Fitting a minibinder to a putative Holliday junction resolvase

A surface that mixes aromatic and aliphatic side chains with charged groups and exposed backbone poses a chemical problem: a binder must cover the nonpolar parts without leaving polar ones cut off from water and unpaired. The target here was such a surface on a putative Holliday junction resolvase from a viral metagenome.

Target sequence: MASKYSQGRAFEWKVRDDLRSKGYDVGRTAGSKSPIDLFAVPRTGTGLLFVQCKLGSMSKAEKIVFYQFSTRAGADCLLATRRKEGRKYVIVYERIVFTGEAVECKISGRLTGPSKM

The starting binder had 66 residues and met the target with two helices: MSEIQRLLALADLAKESFPGNPSEFKSFLRELARLIRRKAKRQGGATLRQARKALRRIRRDARRFQ

Structure prediction before any mutation:
Amino acid sequence: MASKYSQGRAFEWKVRDDLRSKGYDVGRTAGSKSPIDLFAVPRTGTGLLFVQCKLGSMSKAEKIVFYQFSTRAGADCLLATRRKEGRKYVIVYERIVFTGEAVECKISGRLTGPSKM
Amino acid sequence: MSEIQRLLALADLAKESFPGNPSEFKSFLRELARLIRRKAKRQGGATLRQARKALRRIRRDARRFQ
């Protein structure tokens, strides 16, 4: 049986692969204490995504800290979670904004600039 | 700011994100270097000089991190 740690890493791999399929080059951060799980740049155009992957939820306070970290690098701040649809899980992406609110978004290579979400 | 400059800023932020974790920091910088090389290859020769400067700095930072 997979541990919570192993399941979390498997989810990170799924999100990495999903972003790659959507036109991003993706790097993973190693270690459990990293402030981000993934970072990504689009293969065409400009941009930088920071991503945290959660099997559970992220608190509003955590979202604000994650957003503040991401803006220091000029990165869009993305939370990846999963939603059960029938017997399968699908990846859900939410863009975090300065208030700590999270707004569901589609990943299409268009997460550049605030007005294009 | 250019994409390579943003990736270099990420290298600087990584120093704050991995205190006391030199292996995790070095692994992060290796992934970052991979993305810089891919970006330079796609954009062509004008950015290759910038990419080589960036990669030298990243290698130095990886070596000096405590």
């Amino acid at each position: 049986m997979a541990s919570k740690y192993s399941q979390g890493r498997a989810f990170e791999w799924k999100v990495r692969d999903d972003l790659r399929s959507k036109g991003y080059d993706v790097g993973r951060t190693a270690g459990s204490k990293s402030p981000i799980d993934l970072f990504a740049v689009p293969r065409t155009g400009t941009g930088l995504l920071f991503v945290q992957c959660k099997l559970g939820s992220m608190s509003k306070a955590e979202k604000i800290v994650f957003y503040q970290f991401s803006t220091r690098a000029g990165a869009d701040c993305l939370l990846a979670t999963r939603r059960k649809e029938g017997r399968k899980y699908v990846i859900v992406y939410e863009r975090i904004v300065f208030t700590g609110e999270a707004v569901e978004c589609k990943i299409s290579g268009r997460l550049t600039g605030p007005s294009k979400m | 700011m250019s994409e390579i400059q943003r990736l270099l800023a990420l290298a600087d932020l990584a120093k704050e994100s991995f205190p006391g974790n030199p292996s995790e920091f070095k692994s992060f910088l290796r992934e970052l270097a991979r993305l810089i090389r891919r970006k330079a290859k796609r954009q062509g020769g004008a950015t290759l000089r910038q990419a080589r400067k960036a990669l030298r700095r990243i290698r130095r930072d990886a070596r000096r991190f405590q």

All structures and outcomes below were computed, and none was backed by experiment.

The first candidate changed leucine 32 to arginine and lysine 39 to glutamate, both in the binder's second helix. Predicted binding versus the baseline, initially the starting design: weaker. Leu32 had grazed target Phe39, and Lys39 had hydrogen-bonded to the backbone of target Pro42 and Gly45. The variant could not be placed reliably, and neither replacement could be blamed alone.

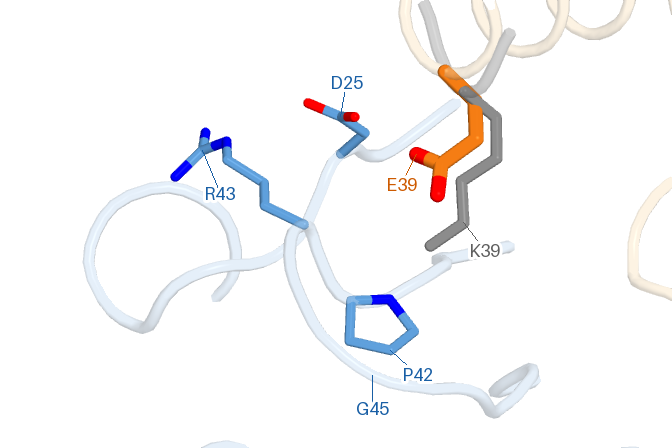
Lysine 39 to glutamate, overlaid on the earlier pose, with the old side chain gray, the new one orange and target Asp25, Pro42, Arg43 and Gly45 blue. The close-ups each come from a single predicted structure, whose polar contacts are dashed; only those that persist from model to model count as bonds in the text.

The next candidate changed arginine 38 to lysine in the second helix. This variant was expected to bind on par with the baseline. Either side chain lay against target Asp25 and formed a salt bridge with it, suggesting that either positive group could serve. Arg38 stayed.

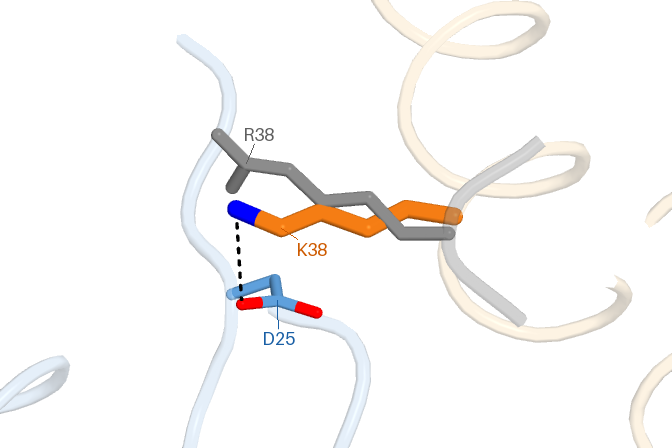
Arginine 38 to lysine, beside target Asp25.

Lysine 39 to phenylalanine followed in the same helix. There was reason to expect stronger binding, and this became the baseline. The hydrogen bonds to target Pro42 and Gly45 gave way to a ring resting on target Val41, while binder Ala9 and Leu35 gained contacts with target Ala73 and Val26, respectively. Added nonpolar contact plausibly outweighed bonds for which water competes.

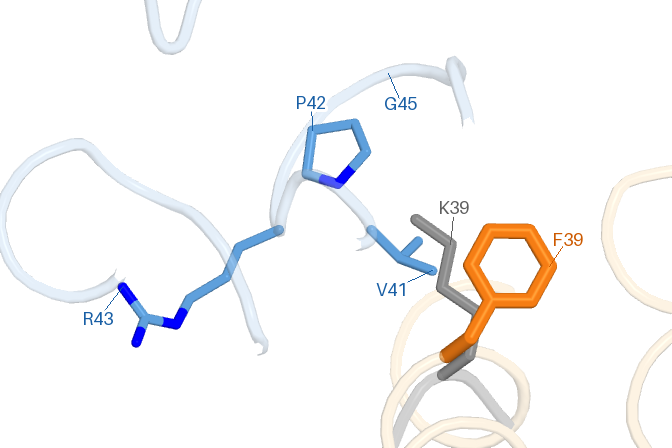
Lysine 39 to phenylalanine, with target Val41, Pro42, Arg43 and Gly45.

Another second-helix candidate changed leucine 35 to glutamate. In predicted binding, it was far inferior to the baseline. Leu35 had covered target Asp25, Val26 and Phe39, whereas the variant found no dependable pose. A carboxylate there would probably be both repelled by the aspartate and costly to bury against the ring.

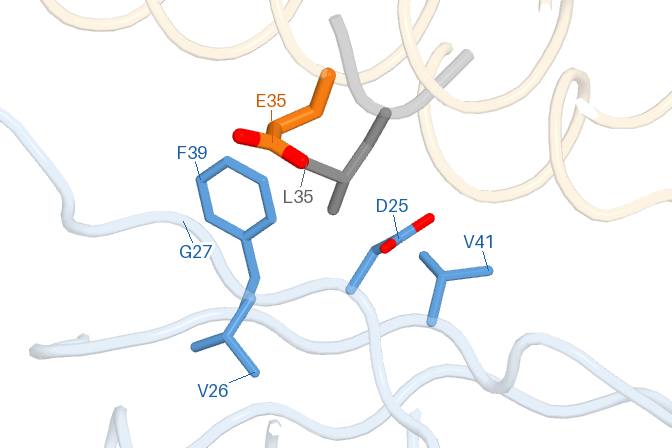
Leucine 35 to glutamate, with target Asp25, Val26, Phe39 and Val41.

Leucine 13 to glutamine in the first helix was paired with glutamine 43 to leucine in the second. Modelled binding versus the baseline: much weaker. Leu13 had rested on target Phe69 and Arg72, while Gln43 had only skimmed target Gly45. No reliable pose emerged. Losing the nonpolar contact at binder position 13 seemed the likelier cause, though this pair could not establish it.

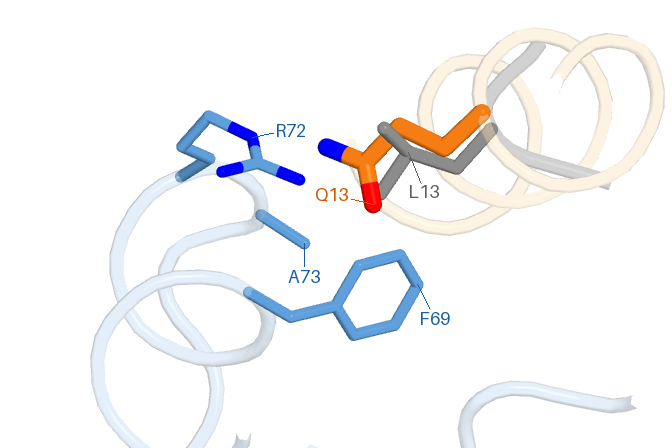
Leucine 13 to glutamine, with target Phe69, Arg72 and Ala73.

The next candidate combined leucine 10 to tyrosine in the first helix with leucine 35 to isoleucine in the second. It was predicted to bind more strongly than the baseline, and both replacements were carried forward. Tyr10 kept leucine's contacts with target Phe39 and Phe50, reached Ile36 and hydrogen-bonded to Thr29. Ile35 held target Asp25, Val26 and Phe39 and added Val41, which the binder's own Phe39 stopped touching. Both new side chains extended the nonpolar contact, so either might have helped.

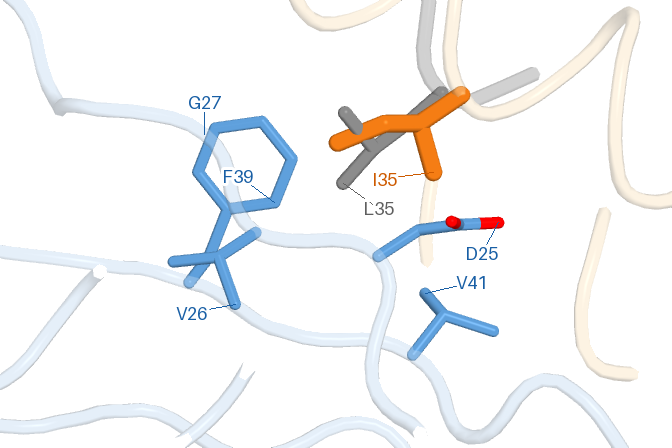
Leucine 35 to isoleucine, with target Asp25, Val26, Phe39 and Val41.

Leucine 13 to phenylalanine came next, in the first helix. There was reason to expect far weaker binding. In the baseline, Leu13 nestled among target Phe69, Arg72 and Ala73, but the variant had no trustworthy placement. Being nonpolar was apparently not enough, perhaps because the rigid ring needed more room than this pose allowed.

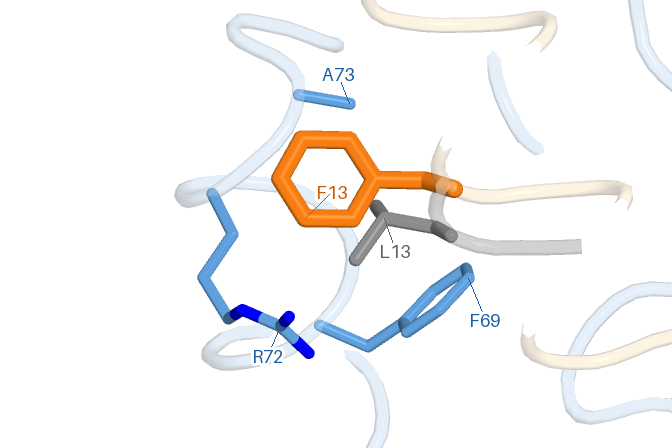
Leucine 13 to phenylalanine, with target Phe69, Arg72 and Ala73.

Leucine 13 to glutamine was then tried alone. In modelled binding, it left the binder far inferior to the baseline. Gln13 retained target Ala73 but lost Phe69 and Arg72, and binder Glu3 and Arg6 also lost contacts. A polar amide seemed a poor substitute for leucine where this position pressed against the target helix.

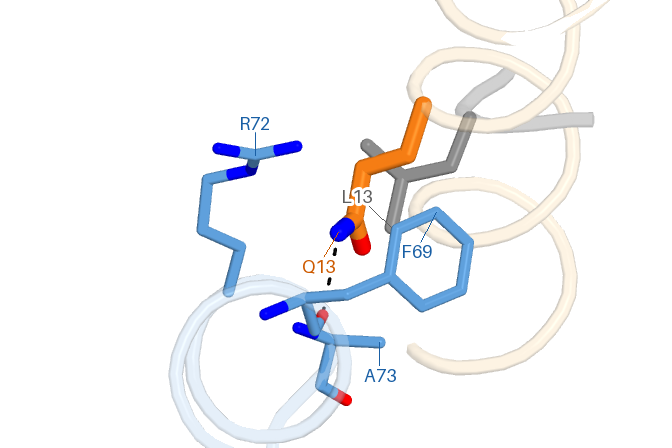
Leucine 13 to glutamine, beside target Phe69, Arg72 and Ala73.

A candidate spanning both helices changed leucine 13 to aspartate and isoleucine 35 to phenylalanine. Predicted binding versus the baseline: much weaker. The binder shifted, and Asp13 formed a salt bridge with target Arg72 while giving up Phe69 and Ala73. Phe35 spread onto target Gly27 and Ala40. The new charge pair apparently could not make up for what was disturbed, although the two replacements shared the suspicion.

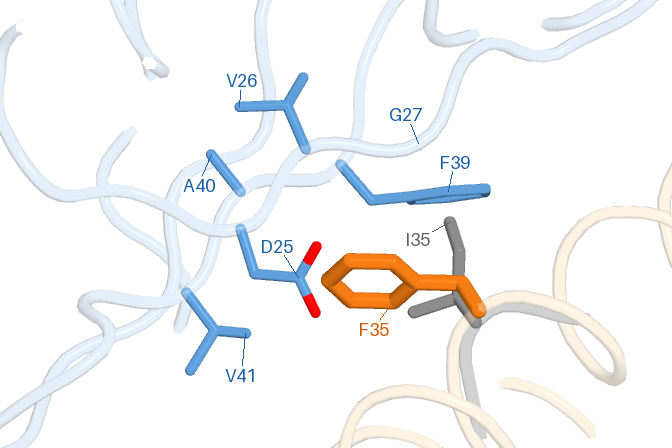
Isoleucine 35 to phenylalanine, with the old binder overlaid on the new pose near target Asp25, Gly27, Phe39 and Ala40.

Phenylalanine 18 to glutamine altered the end of the first helix. This variant was expected to bind far more weakly than the baseline. Phe18 had lain against Ser34 in a target loop, whereas Gln18 merely brushed target Lys33, and several contacts near the binder's amino terminus disappeared. The broad ring may have helped seat the whole helix.

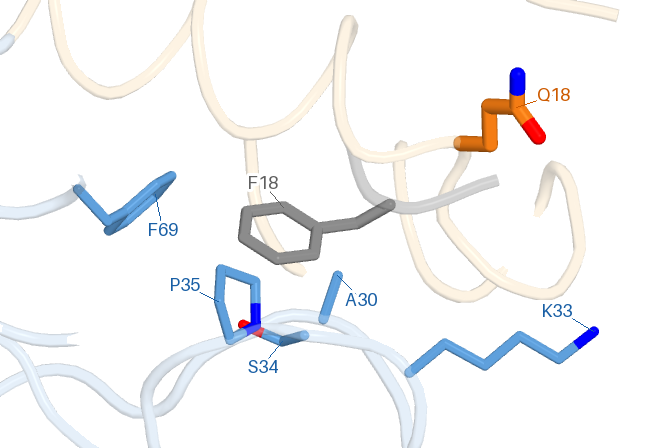
Phenylalanine 18 to glutamine, with target Lys33, Ser34, Pro35 and Phe69.

Isoleucine 35 to phenylalanine was then made on its own in the second helix. There was reason to expect weaker binding. The ring kept all of isoleucine's partners and added target Gly27, but the hydrogen bonds from binder Tyr10 to target Thr29 and from binder Glu3 to target Leu48 vanished. Extra bulk may have gained local contact at the expense of fit elsewhere.

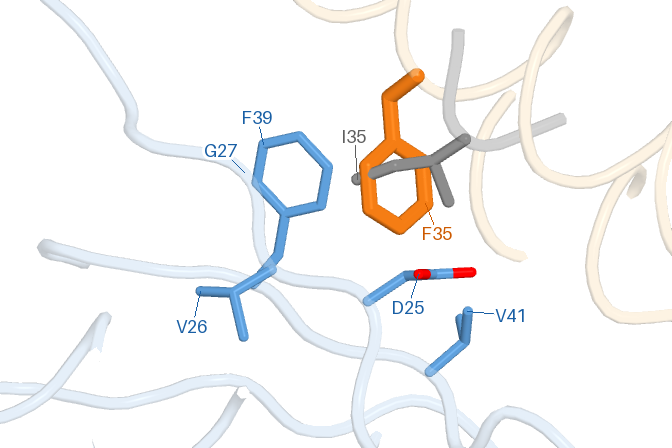
Isoleucine 35 to phenylalanine, with target Asp25, Gly27, Phe39 and Val41.

The next candidate changed serine 17 to alanine in the first helix and asparagine 21 to phenylalanine in the following loop. In predicted binding, it was superior to the baseline and took its place. Ser17 had scarcely reached target Phe69, and Asn21 had lacked a steady partner. Now Ala17 sat against target Phe69, Arg72 and Ala73, its backbone hydrogen-bonding to Arg72, while Phe21 covered target Pro35 and Phe69.

The pose shifted too: binder Tyr10 reached target Val41 and the backbone of Gly47, and binder Glu3 lost contacts. Together, the two nonpolar replacements plausibly built a new anchor around target Phe69, though their shares could not be separated.

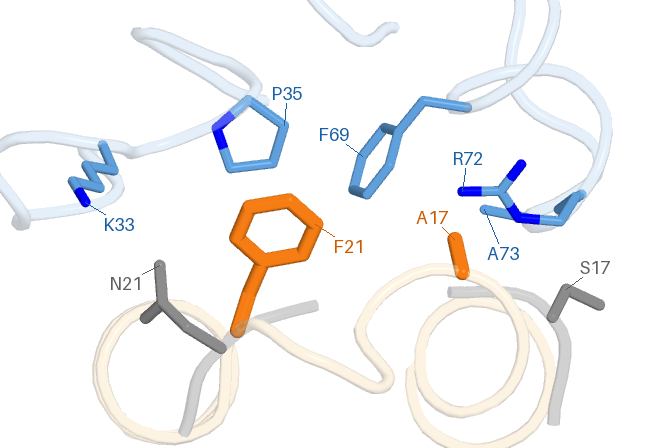
Serine 17 to alanine and asparagine 21 to phenylalanine, with the old binder overlaid on the new pose near target Pro35, Phe69, Arg72 and Ala73.

Arginine 6 to glutamine followed, early in the first helix. Computed binding versus the baseline: far weaker. Both side chains leaned on target Thr46, so the local contacts did not explain the drop. Farther along the helix, Ala17 lost its backbone hydrogen bond to target Arg72.

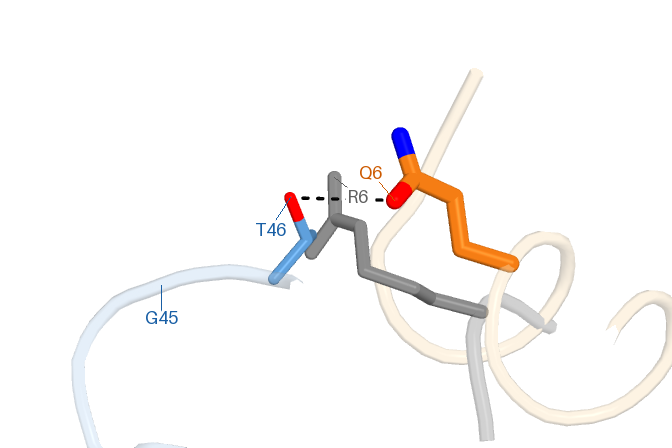
Arginine 6 to glutamine, with target Gly45 and Thr46.

Arginine 6 to glutamine was next combined with phenylalanine 18 to glutamine in the same helix. The variant was predicted to bind much more weakly than the baseline. Arg6 had touched target Thr46, and Phe18 had by now settled on target Pro35 and Phe69. No convincing pose remained, in keeping with the earlier result for each replacement alone.

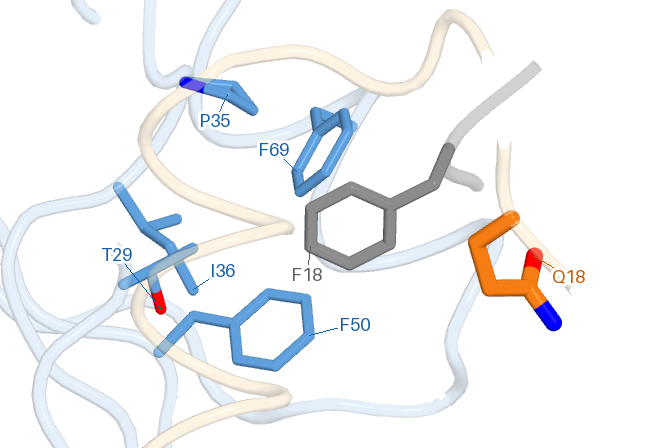
Phenylalanine 18 to glutamine, overlaid on the earlier pose near target Pro35, Ile36 and Phe69.

Glutamate 16 to lysine reversed a charge on the first helix. There was reason to expect stronger binding, and the replacement joined the baseline. Both side chains only grazed target Arg72, and a lysine near an arginine offered no obvious benefit. The effect may have been indirect, since binder Arg6 gained a hydrogen bond to the backbone of target Gly45 and binder Phe18 reached target Ile36.

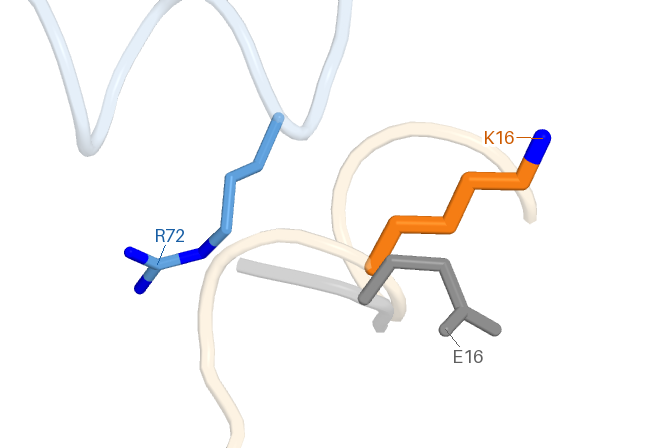
Glutamate 16 to lysine, beside target Arg72.

Another candidate paired lysine 16 to glutamate with glutamate 31 to glutamine in the second helix. In predicted binding, it was inferior to the baseline. Position 16 still hardly touched target Arg72, but the contacts just gained by binder Arg6 and Phe18 disappeared. Gln31 kept target Gly27 and Phe39 while losing Arg28. Restoring Glu16 might have accounted for the decline by itself, leaving the role of Gln31 uncertain.

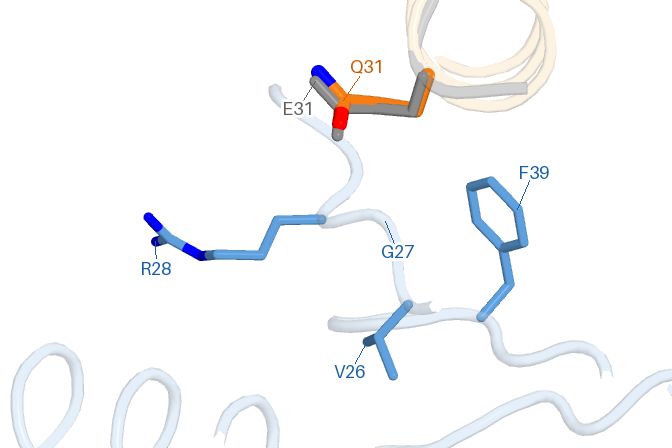
Glutamate 31 to glutamine, with target Val26, Gly27, Arg28 and Phe39.

Arginine 6 to glutamine and leucine 13 to glutamine were then made together in the first helix. Modelled binding versus the baseline: about equivalent, so neither was kept. Gln6 held target Thr46 but lost Gly45. Leu13 now only skirted target Arg72 and Ala73, and Gln13 hydrogen-bonded to the latter's backbone. The shifted pose had probably made position 13 more tolerant of a polar group. Why Gln6 was tolerated here remained unclear from the contacts.

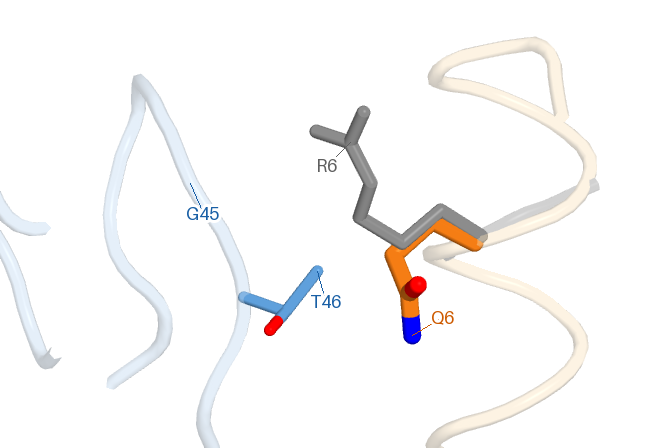
Arginine 6 to glutamine, beside target Gly45 and Thr46.

Alanine 9 to arginine was paired with leucine 13 to glutamine, also in the first helix. The variant was expected to bind about as well as the baseline, which stayed unchanged. Neither Ala9 nor Arg9 had a lasting target contact, and Gln13 again bonded to the backbone of target Ala73, apparently a fair exchange for leucine's marginal contacts.

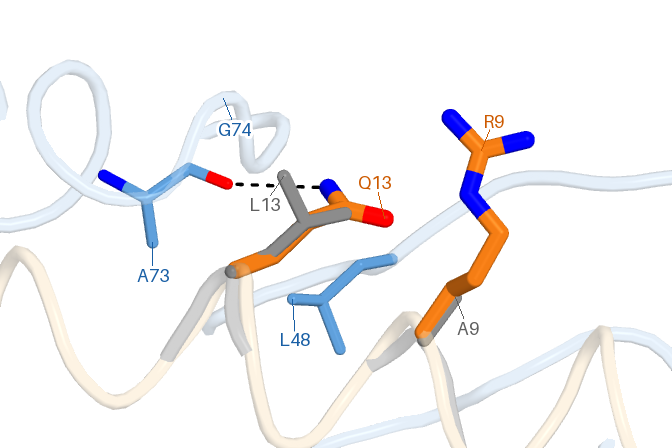
Leucine 13 to glutamine and alanine 9 to arginine, with target Leu48, Ala73 and Gly74.

The best design was therefore the baseline established by glutamate 16 to lysine. It also carried leucine 10 to tyrosine, serine 17 to alanine, asparagine 21 to phenylalanine, leucine 35 to isoleucine and lysine 39 to phenylalanine. Its interface was modelled with confidence, and its predicted binding was far better than at the start.

Final sequence: MSEIQRLLAYADLAKKAFPGFPSEFKSFLRELARIIRRFAKRQGGATLRQARKALRRIRRDARRFQ

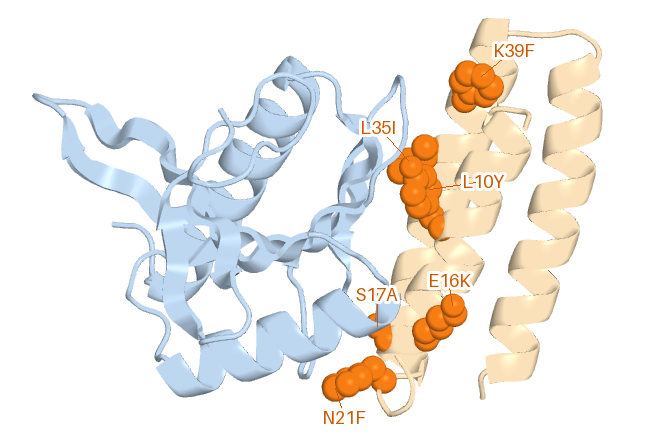
The final complex, with the target pale blue, the binder pale orange and the side chains that differ from the start as orange spheres.

The predictions favored a binder that covered two nonpolar patches. Around target Pro35, Ile36, Phe69 and Ala73, they favored a small alanine at binder position 17 and aromatic rings at 18 and 21. On the target's strands, binder Phe28, Glu31 and an aliphatic residue at 35 covered Phe39, while binder Tyr10 met Val41 and Leu48. Hydrogen bonds to the target backbone from binder Arg6, Tyr10, Ser27 and Arg34 completed the interface. Lysine at binder position 16 and phenylalanine at 39 were each favored when introduced, although neither was a main contact in the end.

The predictions argued against glutamate or a bulky ring at binder position 35, glutamine at 18 and, in most settings, glutamine at 6. Position 13 favored leucine over every alternative tried while it pressed on the target helix, but accepted glutamine after the pose moved, so a preference found in one pose needed checking in the next.